Review of a minibinder against Ferrimicrobium thymidylate kinase

The target was thymidylate kinase from Ferrimicrobium.

Target sequence: MLEGPDRVGKSTQVEQLAHLLRQRGRSVLVSREPGGDALGEAIRTMVLASHLDPWTEIFLFLAGRARHLDEVIEPALAHGELVLLDRYTPSTLVYQGAELGDEVVAELCSLPVFRTPELTIILDRELPLAELEASDRFESTGLAGWQVRRSRYLSFSHRFGWTTVSGEGSEEEVVLRLLDVLTAAGIIE

Starting binder sequence: SIAYVQELFLLFYRDFIIPRGDKLNEESLKVTEQFAEKVKELEESDSPEEFRRFKAELREEFARHR

This is the structural model for those sequences.
Amino acid sequence: MLEGPDRVGKSTQVEQLAHLLRQRGRSVLVSREPGGDALGEAIRTMVLASHLDPWTEIFLFLAGRARHLDEVIEPALAHGELVLLDRYTPSTLVYQGAELGDEVVAELCSLPVFRTPELTIILDRELPLAELEASDRFESTGLAGWQVRRSRYLSFSHRFGWTTVSGEGSEEEVVLRLLDVLTAAGIIE
Amino acid sequence: SIAYVQELFLLFYRDFIIPRGDKLNEESLKVTEQFAEKVKELEESDSPEEFRRFKAELREEFARHR
Repeated sequence: MLEGPDRVGKSTQVEQLAHLLRQRGRSVLVSREPGGDALGEAIRTMVLASHLDPWTEIFLFLAGRARHLDEVIEPALAHGELVLLDRYTPSTLVYQGAELGDEVVAELCSLPVFRTPELTIILDRELPLAELEASDRFESTGLAGWQVRRSRYLSFSHRFGWTTVSGEGSEEEVVLRLLDVLTAAGIIE
Repeated sequence: SIAYVQELFLLFYRDFIIPRGDKLNEESLKVTEQFAEKVKELEESDSPEEFRRFKAELREEFARHR
């Protein structure tokens, strides 16, 4: 699965990685959380449109995750597909952990119904001031909030033994690093 | 304890979310908000007796929304 803060190029890299893997003859499913199925897309819409209390929000996200696993991910894995996820447990820890406490959220995400990915990658880069200032993107917590989330992703990566990959350089350079990591982990040849 | 929260989440998922399929509306959100509020109270109290009572109440409530 591929994770990281906003503006590190994660969505672009997921799609490019899927394209390259498919060119190598792999059956690849790309999905995201919240989303990936009808319930997950409804949850995504509701969370984006509403200000939900943190407990309500996490229960909706976790319900969507459980359903997404049952309806989308597990069937794909059973058919021999490689599954690339855009956000999973790392996002829940970084975003909901800040509101509810890291240990509470980590324990909730550790329920056996929530599959552990074979590989968790945190895509990381510094955000240039020019890119941030030129961004047309809505940002509710500003640069300081972004830096806190980045720091939290890196801290969890260290704690849980996830793989941090540099998002610096061209899109091609980054996707080649991702392929190298997948190869080193034995996910691909 | 967090063990109570985990068990209550599984009840919520299996008895409320699964039966509703893909339908998530304002009623579903309201039930979810009520569930979340009660779970928060129980997590703070950490009472086994309150946990068992609340779990039984939820099974009945979720059956009505099926």

Every structure and binding outcome described here was predicted by computer, and none was measured.

1. F9L, in the binder's first helix, was predicted to diminish binding sharply, and the starting sequence remained the working design. Phe9 had nestled among the target's Phe59, Leu62, Ala63, Leu111 and Phe114, whereas the mutant could not be placed reliably. Leucine is also hydrophobic, so this pocket probably needed the size or flat shape of the ring.

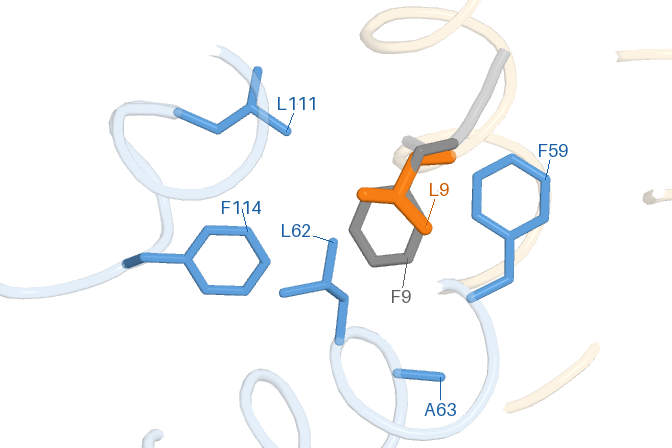
F9L, with the old side chain in gray, the new one in orange, and target residues Phe59, Leu62, Ala63, Leu111 and Phe114 in blue. In every panel, a dashed line is a polar contact in that particular model; the text follows the consensus of the predictions, so the two can differ.

2. K40I, in the second helix, came out behind in the prediction and was dropped. Lysine and isoleucine both lay against the target's Trp55, so the contacts did not explain the loss.

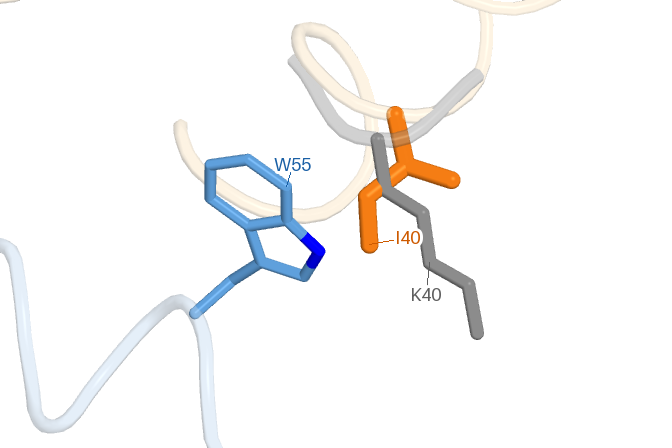
K40I beside the target's Trp55.

3. E43L, further along that helix, left predicted binding about the same and was not kept. Glu43 had made no consistent contact, while leucine reached the target's Trp55 without evident benefit.

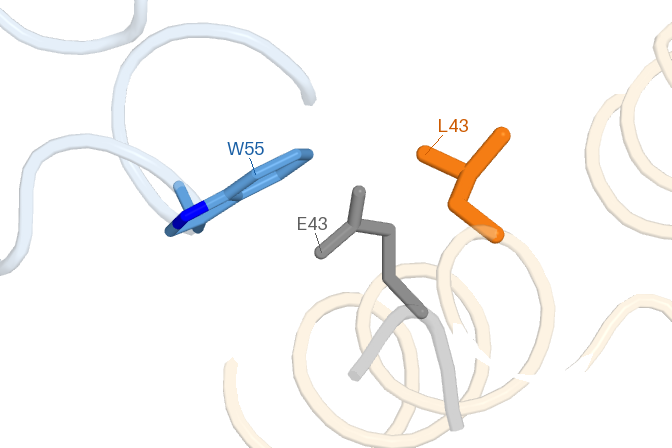
E43L with the target's Trp55.

4. Q6K and F54L together were predicted to boost binding, and both entered the working design. In the first helix, Lys6 retained glutamine's contact with the target's Leu111 and its hydrogen bond to the Glu107 backbone. It added packing and a salt bridge with Glu107, plus a hydrogen bond to Ser110. Position 54, in the third helix, had no lasting target contact before or after, and binder Leu29 lost touch with target Leu52. The new charge pair was a plausible source of the gain, but neither edit was tested alone.

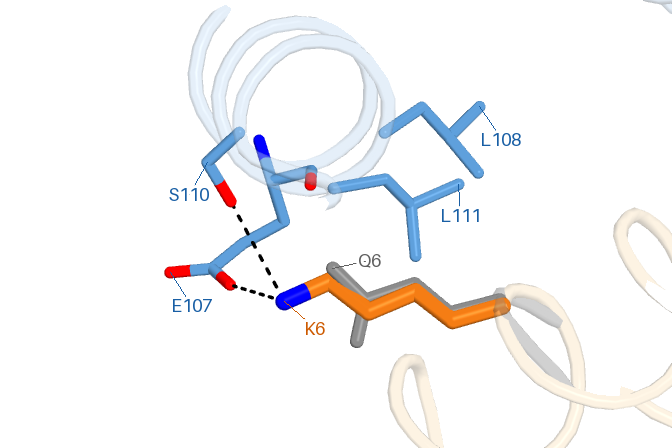
Q6K with target residues Glu107, Leu108, Ser110 and Leu111.

5. The mutant carrying F9D and A36K was predicted to bind far worse and was discarded. No dependable bound arrangement emerged. Phe9 had filled its hydrophobic pocket, and Ala36, in the second helix, had fitted against the target's Trp55, Thr56 and Phe59. Burying a charge at either site would probably be costly, though the two effects could not be separated.

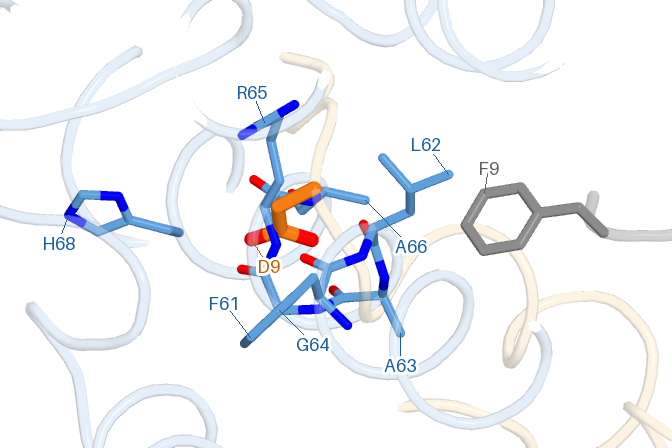
F9D laid onto the earlier design's pose, with target residues including Leu62, Ala63, Arg65 and Ala66.

6. V39W, in the second helix, made little difference to predicted binding and was not adopted. Valine had touched the target's Phe59, and tryptophan reached Trp55 as well. Binder Val5, Phe12 and Thr32 gained packing, but Lys6 lost its hydrogen bonds and Ile2 parted from target Leu108. These gains and losses may have cancelled out.

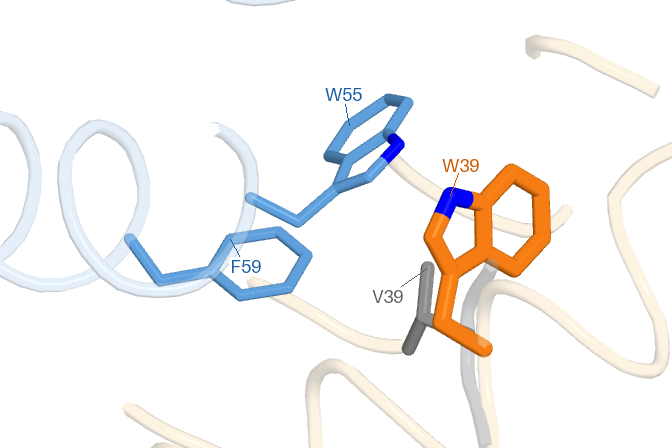
V39W beside the target's Trp55 and Phe59.

7. Combining I17G with D22Y was expected to hurt binding badly, so neither was retained. Ile17, in the first helix, had rested on the target's Ala63. Asp22, in the following loop, had touched target Ala38 and formed a salt bridge with Arg67. The model found no convincing placement for the mutant. Lost packing, a helix loosened by glycine or the missing negative charge could each have contributed.

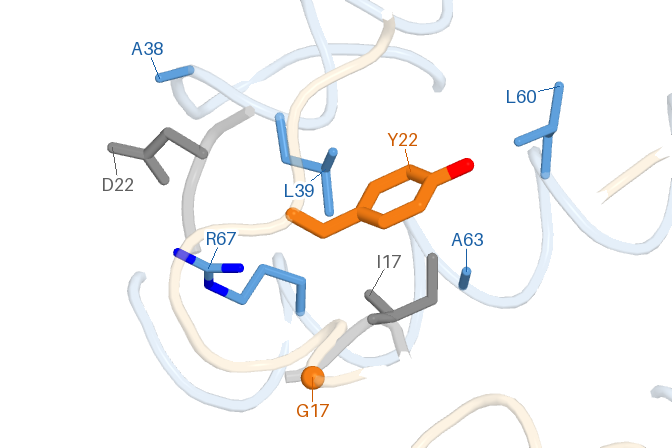
I17G and D22Y laid onto the earlier design's pose, with target residues Ala38, Leu39, Leu60, Ala63 and Arg67.

8. With F12Y and L24F, the binder came out ahead in the prediction and became the working design. In the loop, Leu24 had contacted the target's Leu39, Ala42, Ile43 and Met46. Phe24 kept Leu39 and Met46 and exchanged the others for Leu60. Tyr12, in the first helix, only grazed the target, as phenylalanine had. The backbone of binder Ile17 gained a hydrogen bond to target Arg67, while binder Tyr13 stopped packing against that arginine. The ring at position 24 may have suited this broad hydrophobic patch, but its share of the gain was not isolated.

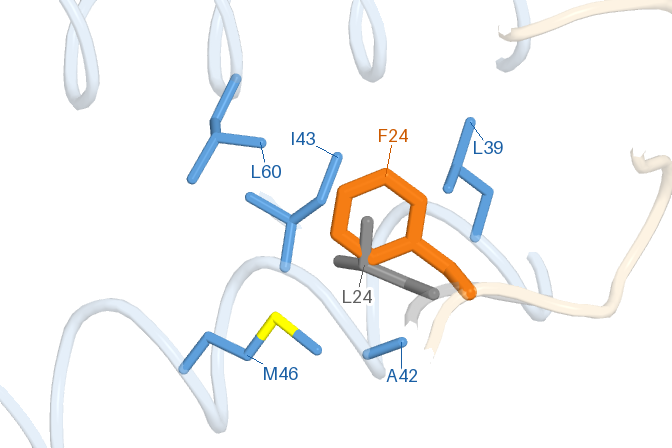
L24F among target residues Leu39, Ala42, Ile43, Met46 and Leu60.

9. E61L, in the third helix, made the design more likely to bind, by the model, and was carried forward. Neither side chain held a steady contact with the target. Elsewhere, binder Tyr12, Phe24 and Thr32 gained packing against target Phe59, Ile43 and Thr56, respectively. The effect seemed indirect, perhaps because leucine altered how the binder's helices settled together.

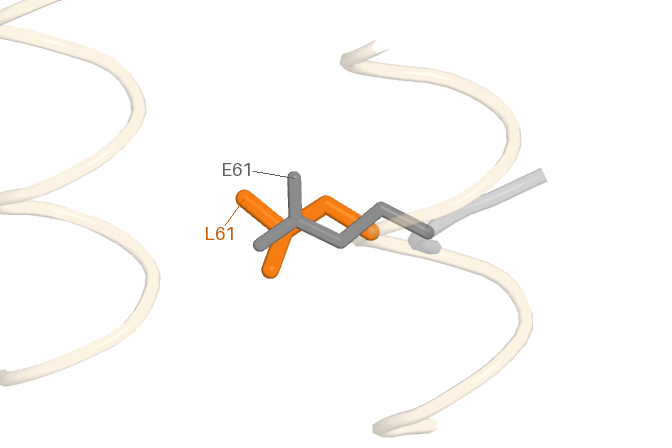
E61L, with no target residue near enough to be drawn.

10. F24N paired with K40R was predicted to diminish binding, and the working design stood. Asn24 touched only the target's Ala42, giving up the ring's contacts with Leu39, Ile43, Met46 and Leu60. Arg40 preserved both the packing on target Trp55 and the salt bridge that Lys40 by then made with Asp53. Binder Tyr12 gained contact with target Ala63. A small polar residue on the hydrophobic patch seemed the likelier cause, although the edits were only tested together.

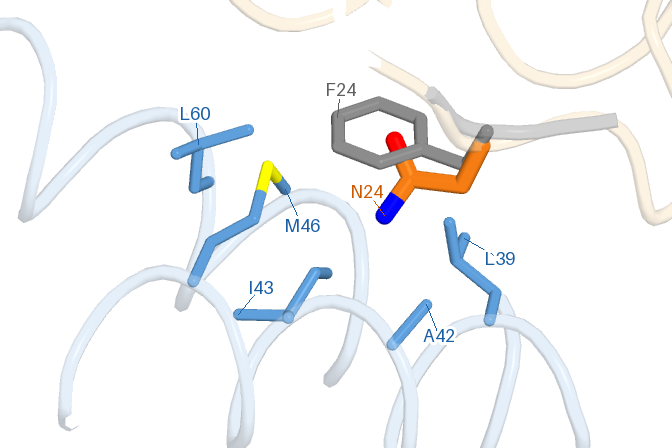
F24N with target residues Leu39, Ala42, Ile43, Met46 and Leu60.

11. N25D, in the loop, came out roughly level in the prediction and was left behind. Both residues merely brushed the target's Met46, so the new charge had no evident partner. Binder Val5, Tyr12 and Thr32 lost some packing at no clear cost.

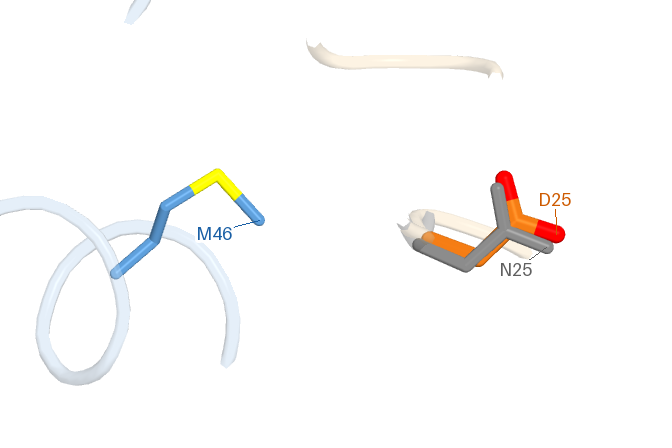
N25D near the target's Met46.

12. The mutant with V5F and G21Q was predicted to bind worse and was set aside. In the first helix, Val5 had touched the target's Trp55 and Phe59, but phenylalanine met only Trp55. In the loop, Gly21 had hydrogen-bonded to target Arg67 through its backbone. Glutamine hydrogen-bonded to that arginine and lay against it, yet binder Ile17 and Asp22 lost their bonds to it, and Asp22 also left target Ala38. Added bulk at either position may have disturbed a close fit.

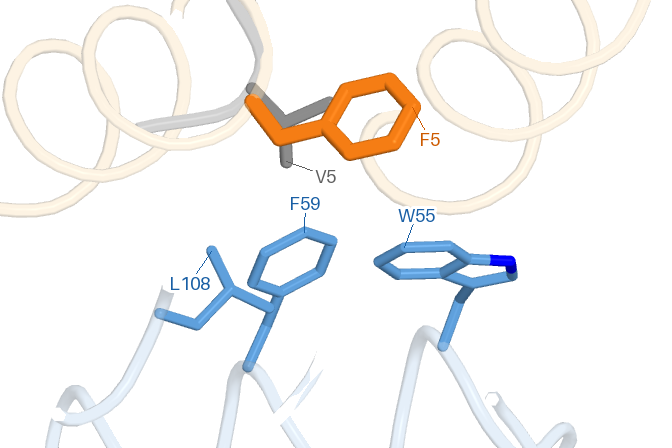
V5F with target residues Trp55, Phe59 and Leu108.

13. T32I and K40Y, both in the second helix, put the mutant far behind in the prediction and were rejected. Thr32 had sat against the target's Thr56 and Leu60, while Lys40 had paired with Asp53 and leaned on Trp55. The mutant's position on the target was uncertain. Losing the salt bridge or crowding position 32 might have been responsible.

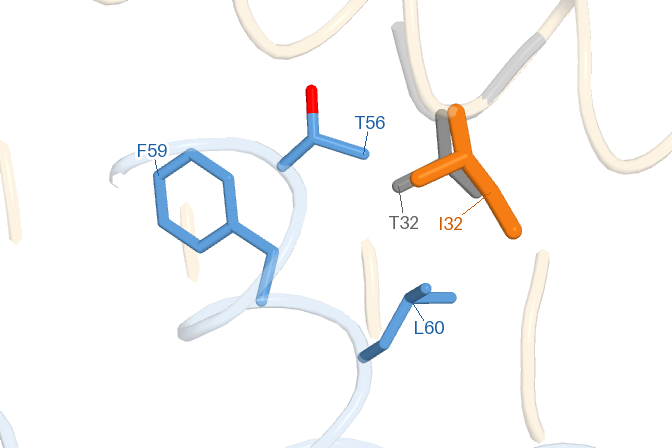
T32I laid onto the earlier design's pose, with target residues Thr56, Phe59 and Leu60.

14. Y12R made binding much less likely, by the model, so tyrosine stayed. Its ring had rested on the target's Phe59, and with arginine no trustworthy complex was obtained. Since phenylalanine and tyrosine had both been accommodated, this nonpolar surface probably favored an aromatic ring over a charge.

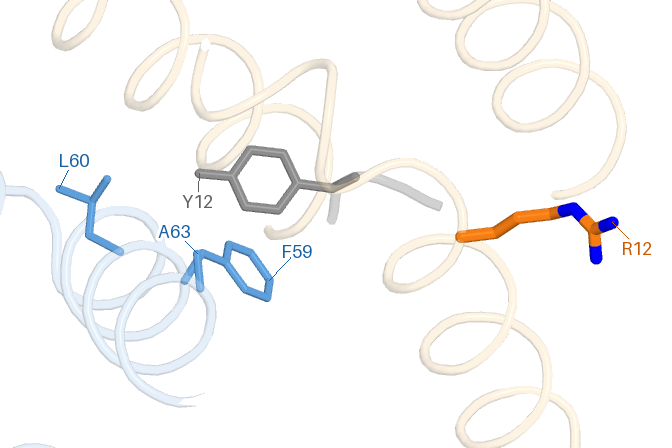
Y12R laid onto the earlier design's pose, with target residues Phe59, Leu60 and Ala63.

15. I2A, at the start of the first helix, was expected neither to help nor to hurt appreciably, and it was not taken up. Isoleucine had touched the target's Val104, Glu107 and Leu108, whereas alanine reached only Glu107. Binder Val5 and Lys6 picked up Leu108, possibly compensating. Binder Phe24 lost contact with target Ile43, and Glu43 lost a hydrogen bond it had acquired with target Trp55.

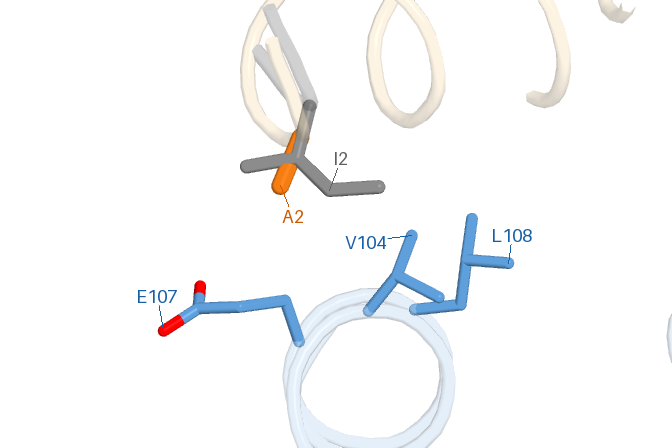
I2A beside target residues Val104, Glu107 and Leu108.

The best design overall was mutant 9, which carried Q6K, F12Y, L24F, F54L and E61L. It was predicted to bind far better than the starting design, and its interface was modelled with confidence.

Final binder sequence: SIAYVKELFLLYYRDFIIPRGDKFNEESLKVTEQFAEKVKELEESDSPEEFRRLKAELRELFARHR

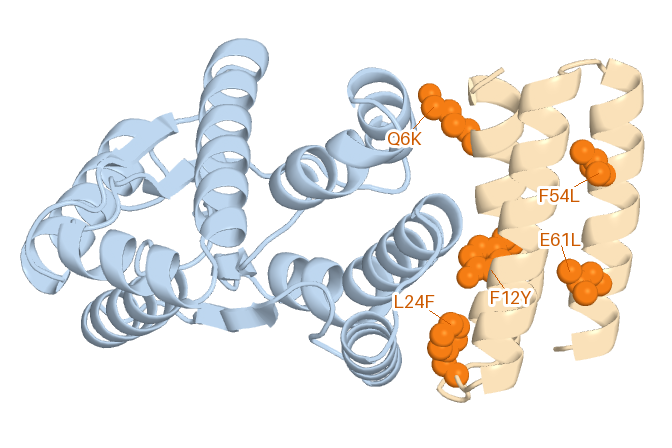
The final complex, with the target in pale blue, the binder in pale orange and the side chains that differ from the start as orange spheres.

Against this target, the predictions favored a hydrophobic, largely aromatic center. Binder Phe9 filled the pocket between target Phe59 and Phe114, Tyr12 lay against Phe59, and Phe24 covered the patch formed by Leu39, Ile43, Met46 and Leu60. Compact side chains at binder positions 5, 32 and 36 fitted the surface around target Trp55, Thr56 and Phe59, although larger ones were tried only in paired edits.

Around that center, the favored design matched the target's charges, setting binder Lys6 against Glu107, Asp22 against Arg67 and Lys40 against Asp53. The binder backbone at Ile17 and Gly21 also held Arg67, and Tyr13, which was never edited, hydrogen-bonded to target Asp70. Away from the interface, leucine was preferred to glutamate at binder position 61.

The predictions argued against shrinking binder Phe9, putting arginine at position 12 or replacing Lys40 with an uncharged residue. Less directly, they disfavored charges at positions 9 and 36, a small polar residue at 24, and disturbing the loop around target Arg67. Extra hydrophobic bulk at binder positions 39 and 43 added contact with target Trp55 but brought no predicted gain in binding.